# Designing a minibinder for a single-stranded DNA-binding protein

The target is the single-stranded DNA-binding protein of *Prevotella intermedia*.

Target sequence: MLNAEIIGNLGCDAETRVNNGEKFYTFRVASSYKYVNKKTGEIVTETTWVSIVSRFLSEGILQYLKKGTKVFIRGRLEVKPYYGKDGKEHIGVNITANEVELCGGKSEDQNTETTESTNTNNNKIEDSDEPF

Starting binder sequence: PEELSVLMNQEDGEVFRVRDADGEVREFRGQDALNAYLREEYGVSVQVYPGEDGYEAYAFVGDDVSPLNAVLDPDDPRYLSFSVPASRLR

Predicted complex (target, then binder):
Amino acid sequence: MLNAEIIGNLGCDAETRVNNGEKFYTFRVASSYKYVNKKTGEIVTETTWVSIVSRFLSEGILQYLKKGTKVFIRGRLEVKPYYGKDGKEHIGVNITANEVELCGGKSEDQNTETTESTNTNNNKIEDSDEPF
Amino acid sequence: PEELSVLMNQEDGEVFRVRDADGEVREFRGQDALNAYLREEYGVSVQVYPGEDGYEAYAFVGDDVSPLNAVLDPDDPRYLSFSVPASRLR
């Protein structure tokens, strides 16, 4: 079993798809890691795009899965090649989700990604998904 | 362990092929026709969609959904091959 957990932002609205008359949902999540280049002082951002597929989403969650929404995803991880529009093979990172949670509808003081930060609401405000 | 190969024409996304274990190739137009065959013969459905960076494909066995590899068919570069492992054909 290979599982992963991520926090990130949707790159587009979630799509509702149909298989044999039953719905399933797909979207992509950008999970970013930021750090400071010690030599230049510049902030460096590294982004991993993760493709999400889920069979089961409540209407209460689905209605909020719009471009930019911050989510927590947990599920089965599969790393597979795909053929991009540039005609080249790329590494595809995929999660078949068994858990999808909204992060942006709650205060950071409510146990979202506030991690080891204090309860100040401006902790790492510029990009709240920044890892350390 | 044999894999089921589902092929999609990149220039006409309604044209699909299935290569079975004997090497026989069947052609279908539309995902409904493809999946009627796949469900009857293999108990699986395959859904292919254009995505932002290329085609995305998923295999279904009952309620279990899995993403599929997309690989250029070495025999005909107009086609993408999506392989469903034999372990998922139950």
């Amino acid at each position: 079993m290979l599982n992963a957990e991520i926090i990130g932002n949707l790159g587009c609205d979630a799509e509702t798809r149909v298989n044999n008359g039953e719905k399933f949902y797909t979207f992509r999540v950008a999970s970013s890691y930021k750090y400071v280049n010690k030599k230049t002082g510049e902030i460096v951002t590294e982004t991993t795009w993760v493709s999400i597929v889920s069979r089961f989403l409540s209407e209460g969650i689905l209605q909020y899965l719009k471009k930019g929404t911050k989510v927590f995803i947990r599920g089965r991880l599969e790393v597979k090649p795909y053929y991009g529009k540039d005609g080249k093979e790329h590494i595809g990172v995929n999660i078949t989700a068994n858990e999808v949670e909204l992060c942006g509808g709650k205060s950071e003081d409510q146990n979202t990604e506030t991690t080891e930060s204090t309860n100040t609401n401006n902790n790492k405000i510029e990009d709240s998904d920044e890892p350390f | 362990p044999e894999e089921l190969s589902v092929l999609m024409n990149q220039e006409d996304g309604e044209v699909f092929r299935v290569r079975d274990a004997d090497g026989e190739v069947r052609e279908f137009r539309g995902q409904d026709a493809l999946n009627a065959y796949l469900r009857e013969e293999y108990g699986v459905s395959v859904q292919v969609y254009p995505g932002e960076d290329g085609y995305e494909a998923y295999a279904f066995v009952g309620d279990d959904v899995s993403p599929l590899n997309a690989v250029l068919d070495p025999d005909d570069p107009r086609y993408l091959s999506f392989s469903v492992p034999a372990s998922r054909l139950r």

All structures and outcomes here come from a prediction model rather than from measurement, and real binding may differ.

## The binder's central strands and adjoining loops

The first mutant edits the binder in four places: F to M at position 60, L to I at 68, N to I at 69 and R to A at 88. It comes out far behind the starting design, its parent, in the prediction. In the parent, F60 on strand 5 rests against target N19, F24 and R55, N69 lies along target K80 and P81, and R88 forms a salt bridge with target E78. L68 only grazes the target. The mutant cannot be placed reliably, so no single edit can be blamed.

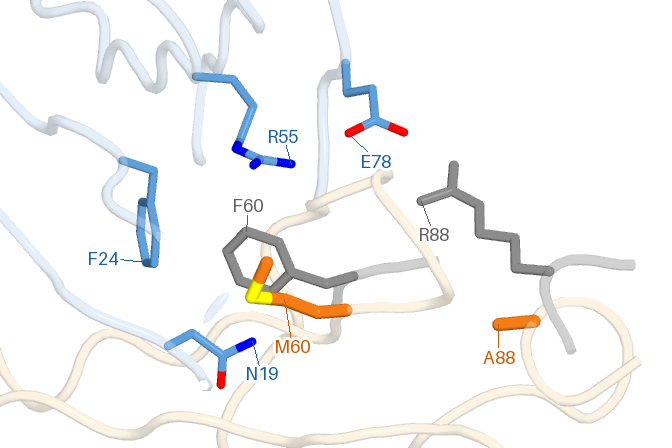
F to M at position 60 and R to A at 88 near target N19, F24, R55 and E78, with old side chains gray, new ones orange and target residues blue. Throughout, dashed lines are the polar contacts of just the one model drawn; the discussion ignores those that don't recur across predictions.

Mutant 2 combines Y to E at position 49, Y to L at 58, A to V at 70 and L to H at 80. The modelled interface deteriorates sharply, leaving no dependable binding arrangement. In the parent, Y49 covers target R17 and F24, while Y58 covers target F24, T26 and V53. Removing both rings plausibly strips this patch of its partners, although the other edits also affect contacts, with target P81 and Y83.

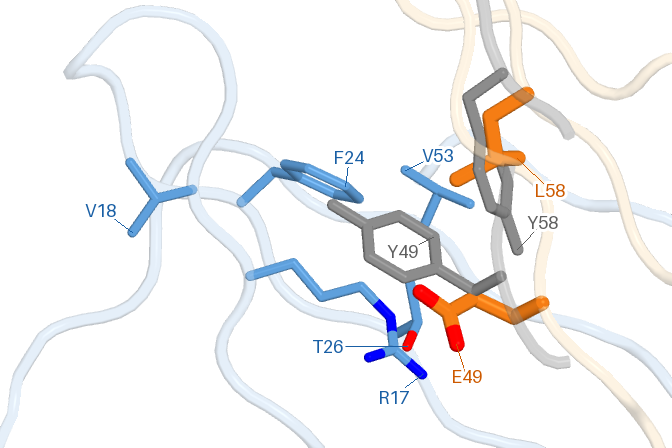
Y to L at position 58 and Y to E at 49, with target R17, V18, F24, T26 and V53.

Mutant 3 carries Q to L at position 47, E to Y at 52, N to M at 69 and L to M at 72. It finishes about level with the parent, which stays. L47 trades a hydrogen bond to target N19 for nonpolar contact with target F24, and Y52 trades a backbone hydrogen bond to target K85 for contact with target R28. Both methionines keep their predecessors' partners. Gains and losses may simply cancel.

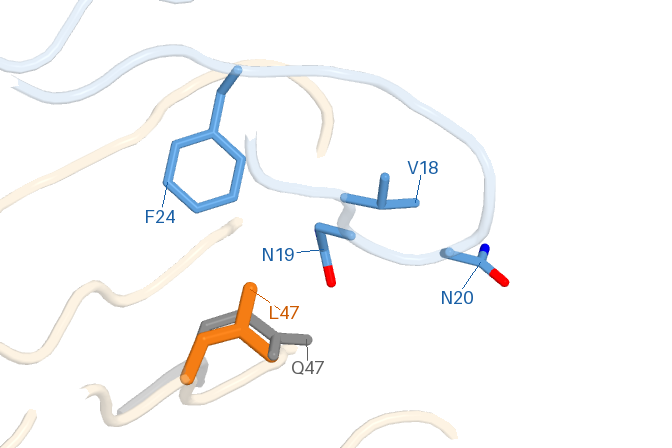
Q to L at position 47, with target V18, N19, N20 and F24.

Changing only E to N at position 52 leaves the prediction essentially unchanged, and the edit is not kept. This loop residue bonds to target K85 through its backbone, which asparagine does as readily as glutamate.

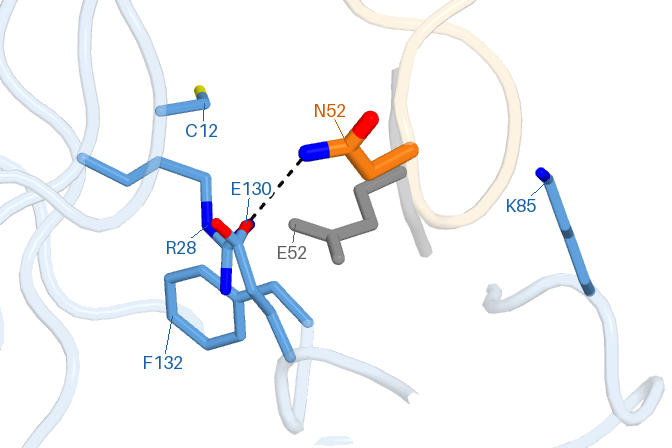
E to N at position 52, with target residues including R28 and K85.

Mutant 5, F to Y at position 60, is a far poorer predicted binder. The model no longer finds a trustworthy placement for it. The sole difference is a hydroxyl on the ring that sits against target N19, F24 and R55. That oxygen may lack room or a hydrogen-bond partner: an edit that looks conservative can be costly in a close fit.

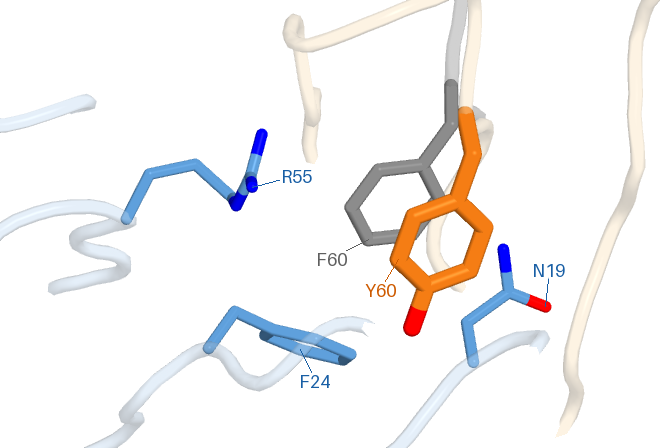
F to Y at position 60, with target N19, F24 and R55.

## Strand 6 and the surrounding loops

With P to H at position 67, mutant 6 comes out ahead in the prediction and becomes the parent. The proline on strand 6 touches target E78 and N94, whereas histidine both touches N94 and hydrogen-bonds to it. Nearby, binder N69 gains hydrogen bonds to the backbone of target K80 and P81. Proline restricts the backbone and has no amide hydrogen, so replacing it may also help this stretch settle against the target.

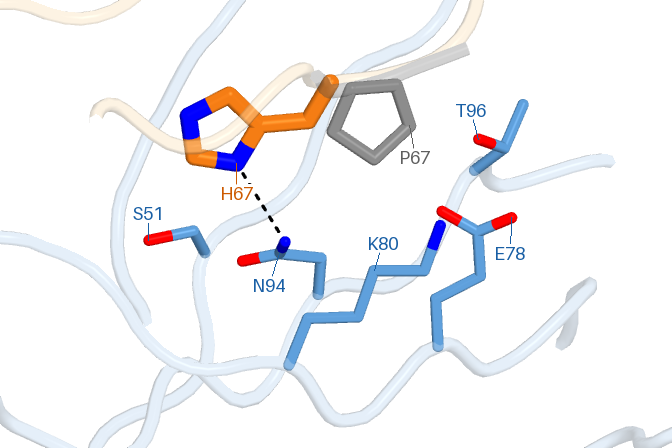
P to H at position 67, with target S51, E78, K80, N94 and T96.

Next comes L to F at position 80, which makes no appreciable difference to the prediction and is dropped. Both side chains lean on target Y83 from strand 7, and the ring finds no additional partner.

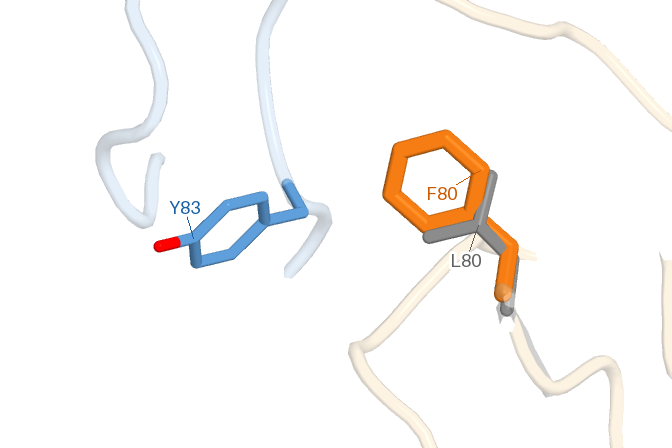
L to F at position 80, with target Y83.

Mutant 8 brings together G to Y at position 54, S to M at 66, L to W at 72 and P to D at 74. It is a poorer predicted binder, so the parent stands. Y54 reaches target R28 and Y82, and W72 adds target G87 to the existing contact with Y83. However, M66 cannot make serine's hydrogen bond to target R76, and binder D53 loses its hold on target Y82. Position 74 makes no lasting contact either way. The losses may outweigh the gains, but this mutant cannot separate them.

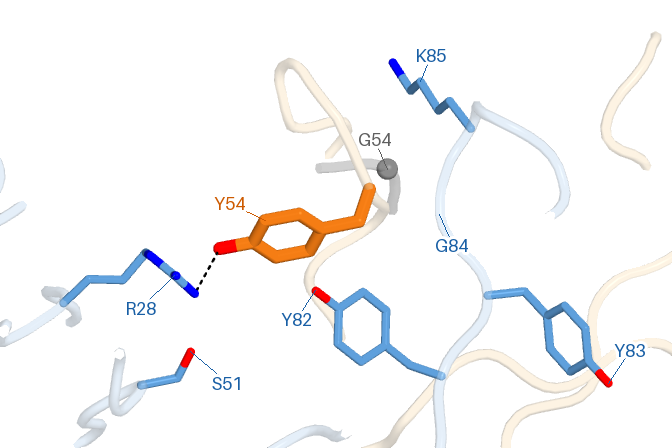
G to Y at position 54, with target R28, S51, Y82 and K85.

In mutant 9, the edits are H to I at position 67 and V to I at 71. The modelled interface improves, and both go into the new parent. I67 gives up the hydrogen bond to target N94 but nestles against target S51, I52, V53 and N94. Its branched, nonpolar side chain favors strand geometry and may fill this surface better. I71 makes firmer contact with target P81, and binder E56 gains a salt bridge to target R17, while binder S66 loses its bond to target R76. Neither edit is tested alone, so they share the credit.

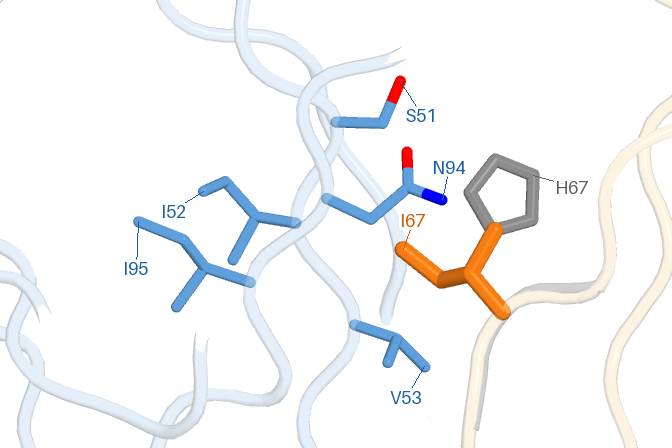
H to I at position 67, with target S51, I52, V53, N94 and I95.

A to M at position 70 gives a mutant that ties with the parent and is set aside. By now this loop residue pairs its backbone with that of target Y83. Methionine preserves that bond, and its longer side chain adds no contact.

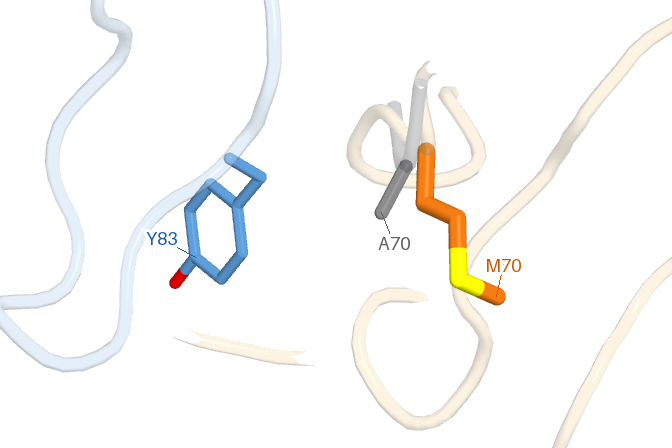
A to M at position 70, with target Y83.

Mutant 11 pairs S to I at position 66 with L to V at 80. The prediction hardly moves, and neither edit is retained. Like the serine, I66 only skims target R76, E78 and T96, and the smaller V80 still reaches target Y83. Binder D63 loses a salt bridge to target R55 but also escapes the like charge of target E22, which may offset it.

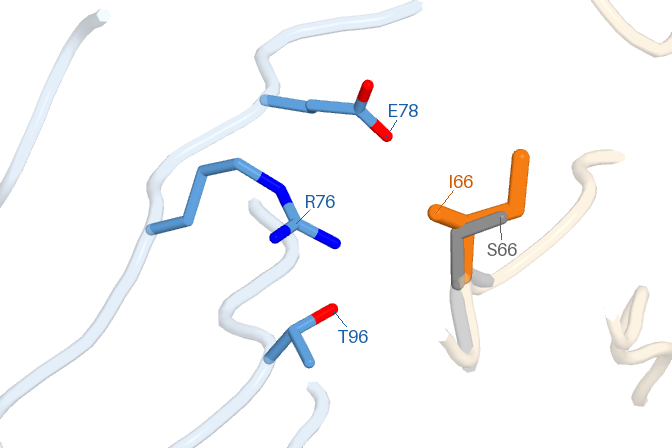
S to I at position 66, with target R76, E78 and T96.

## Strand 4 and the loops facing target Y82 to K85

For Q to E at position 47, the modelled interface is about as good as before, and the parent is unchanged. Glutamate has nearly the shape of glutamine and can also accept a hydrogen bond, so it keeps the same hold on target N19.

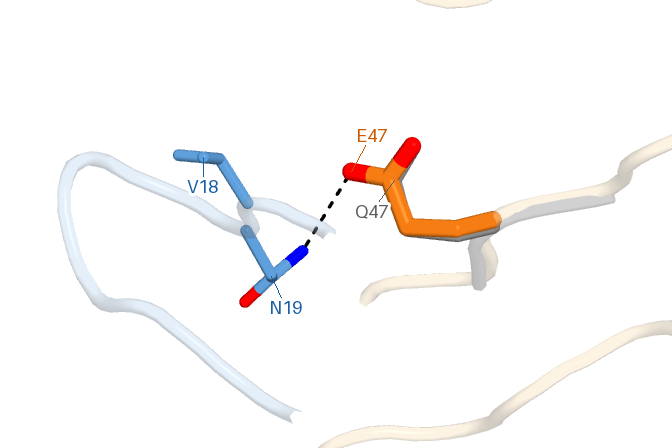
Q to E at position 47, with target V18 and N19.

Mutant 13 combines Q to E at position 47, P to D at 50, D to E at 53 and S to R at 66. It is a better predicted binder and takes over as parent. D50, at a strand 4 position that had no stable contact, forms a salt bridge with target K85. E53 lets go of target Y82 and K85 but no longer sits near the like charge of target D86. R66 pairs with target E78, though it also approaches the positive R76 and K80 there. Since E47 alone changes little, better charge matching by the other edits is a plausible explanation.

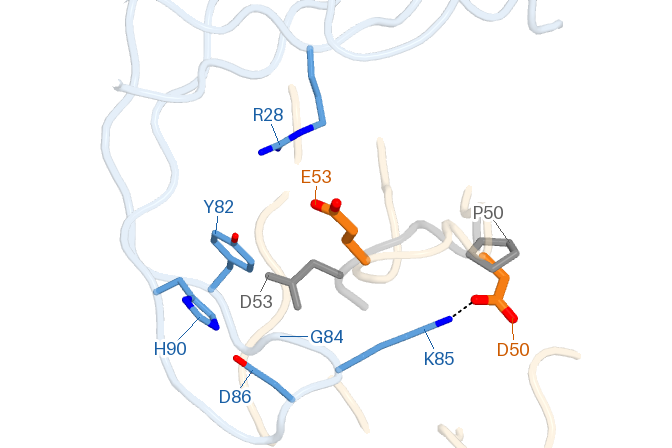
D to E at position 53 and P to D at 50, with target R28, Y82, K85 and D86.

Mutant 14 has E to D at position 56, N to S at 69, A to K at 70 and L to F at 72. It falls well behind in the prediction. D56 keeps its charge but loses the salt bridge to target R17, probably for lack of reach. N69 had engaged target K80, P81, Y82 and N94, whereas S69 keeps only a bond to the P81 backbone. F72 slips off target Y83. New contacts from K70 to target Y82 and from I71 to target Y83 apparently cannot compensate.

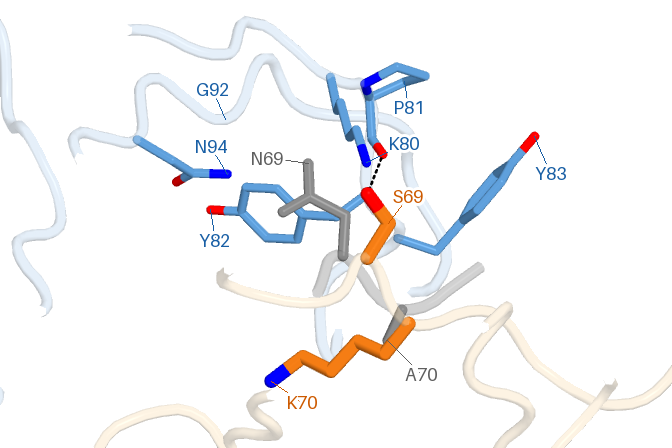
N to S at position 69 and A to K at 70, with target K80, P81, Y82, Y83 and N94.

Mutant 15 makes the single edit G to Y at position 54. It comes out ahead in the prediction and is adopted as parent. Where glycine scarcely reached target K85, tyrosine lays its ring against target R28 and Y82 and hydrogen-bonds to R28 and S51. Binder E53 also gains a backbone bond with target K85. The same edit appeared in mutant 8, so either its companions or that earlier parent probably masked its value. In particular, binder D53 then occupied target Y82, which E53 leaves free.

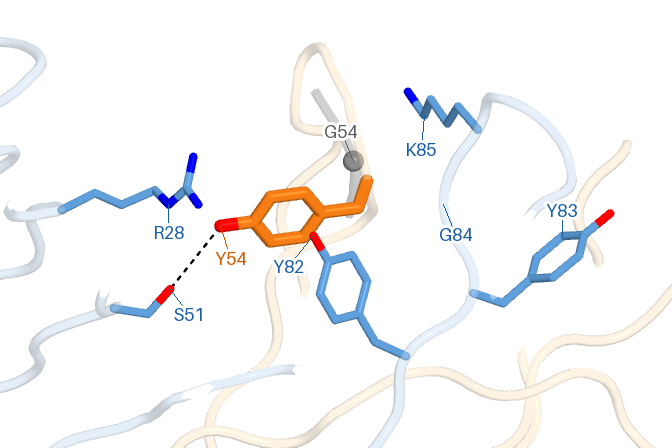
G to Y at position 54, with target R28, S51, Y82 and K85.

With I to Y at position 71, the mutant is neither a better nor a poorer predicted binder, and isoleucine stays. In this parent, I71 merely brushes target P81 and Y83, and tyrosine also remains peripheral. Unlike at position 54, the added ring finds no surface to cover.

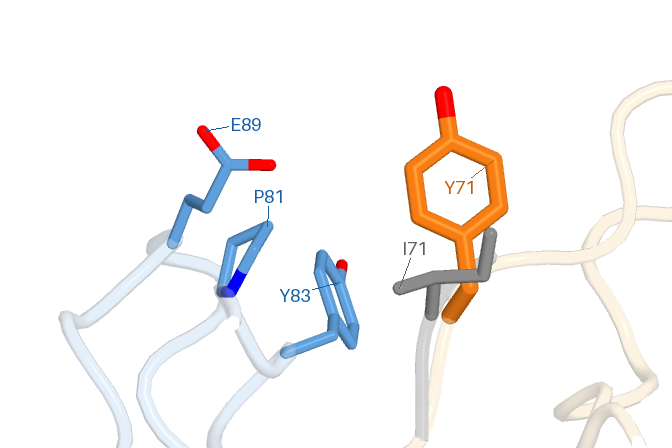
I to Y at position 71, with target P81, Y83 and E89.

## Strands 5 and 6 opposite target R17 and R76

Mutant 17 carries Y to H at position 55, E to L at 56, D to K at 64 and R to L at 66. The modelled interface deteriorates greatly. L56 cannot form the salt bridge to target R17, and K64 loses the one to target R76 while bringing positive charge near target R55. H55 largely leaves target K85, and binder E47 and Y49 come away from target F24. L66 removes a like-charge pairing with target R76, but that relief seems small beside the losses.

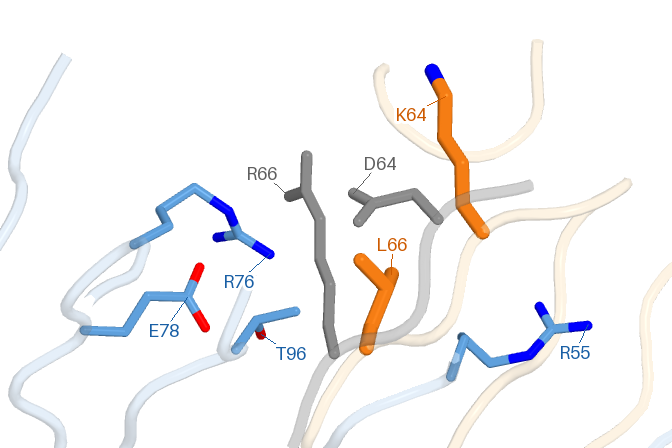
R to L at position 66 and D to K at 64, with target R55, R76, E78 and T96.

Mutant 18, with D to S at position 64 and I to M at 67, comes out behind in the prediction and is discarded. M67 meets the same target residues as isoleucine. S64 loses the salt bridge to target R76, and binder G62 and V65 lose backbone bonds to target R55 and R76. The missing acid is the likelier cause, though the more flexible methionine could contribute.

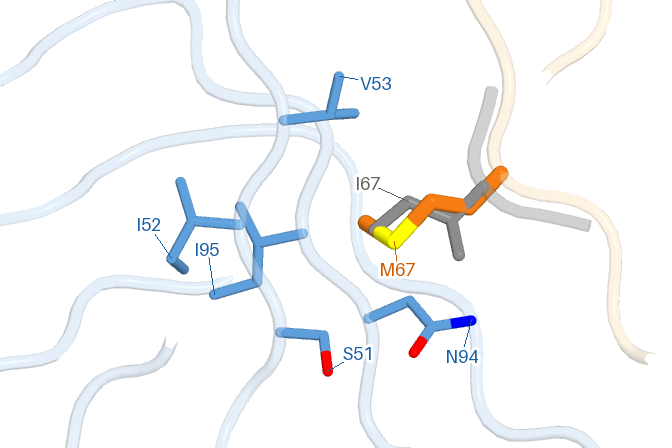
I to M at position 67, with target S51, I52, V53, N94 and I95.

## What this target asks of a binder

The best design overall is mutant 15, a far better predicted binder than the start, with a confidently modelled interface. It carries the new residues E47, D50, E53, Y54, R66, I67 and I71.

Final binder sequence: PEELSVLMNQEDGEVFRVRDADGEVREFRGQDALNAYLREEYGVSVEVYDGEEYYEAYAFVGDDVRILNAILDPDDPRYLSFSVPASRLR

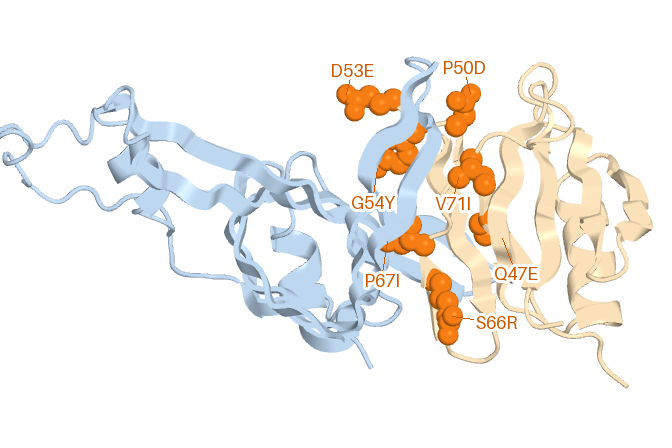
The whole final complex, with the target pale blue, the binder pale orange and side chains that differ from the start as orange spheres.

The predictions favor aromatic rings at binder positions 49, 58 and 60 around target F24, and a tyrosine at 54 against target R28 and Y82. On strand 6, they favor branched nonpolar residues at 65 and 67 over target V53. Acids at binder positions 50, 56 and 64 match target K85, R17 and R76, although none is tested in isolation. Binder N69 supplies hydrogen bonds around target P81, and L72 and L80 provide nonpolar cover for target Y83.

The predictions argue against tyrosine at binder position 60 and proline at 67. Less directly, they discourage removing the rings at 49 and 58, shortening the side chains at 56 and 69, or giving up the acid at 64. Binder positions 47, 52, 70, 71 and 80 tolerate the single edits tried, so extra bulk appears worthwhile only where it reaches new target surface.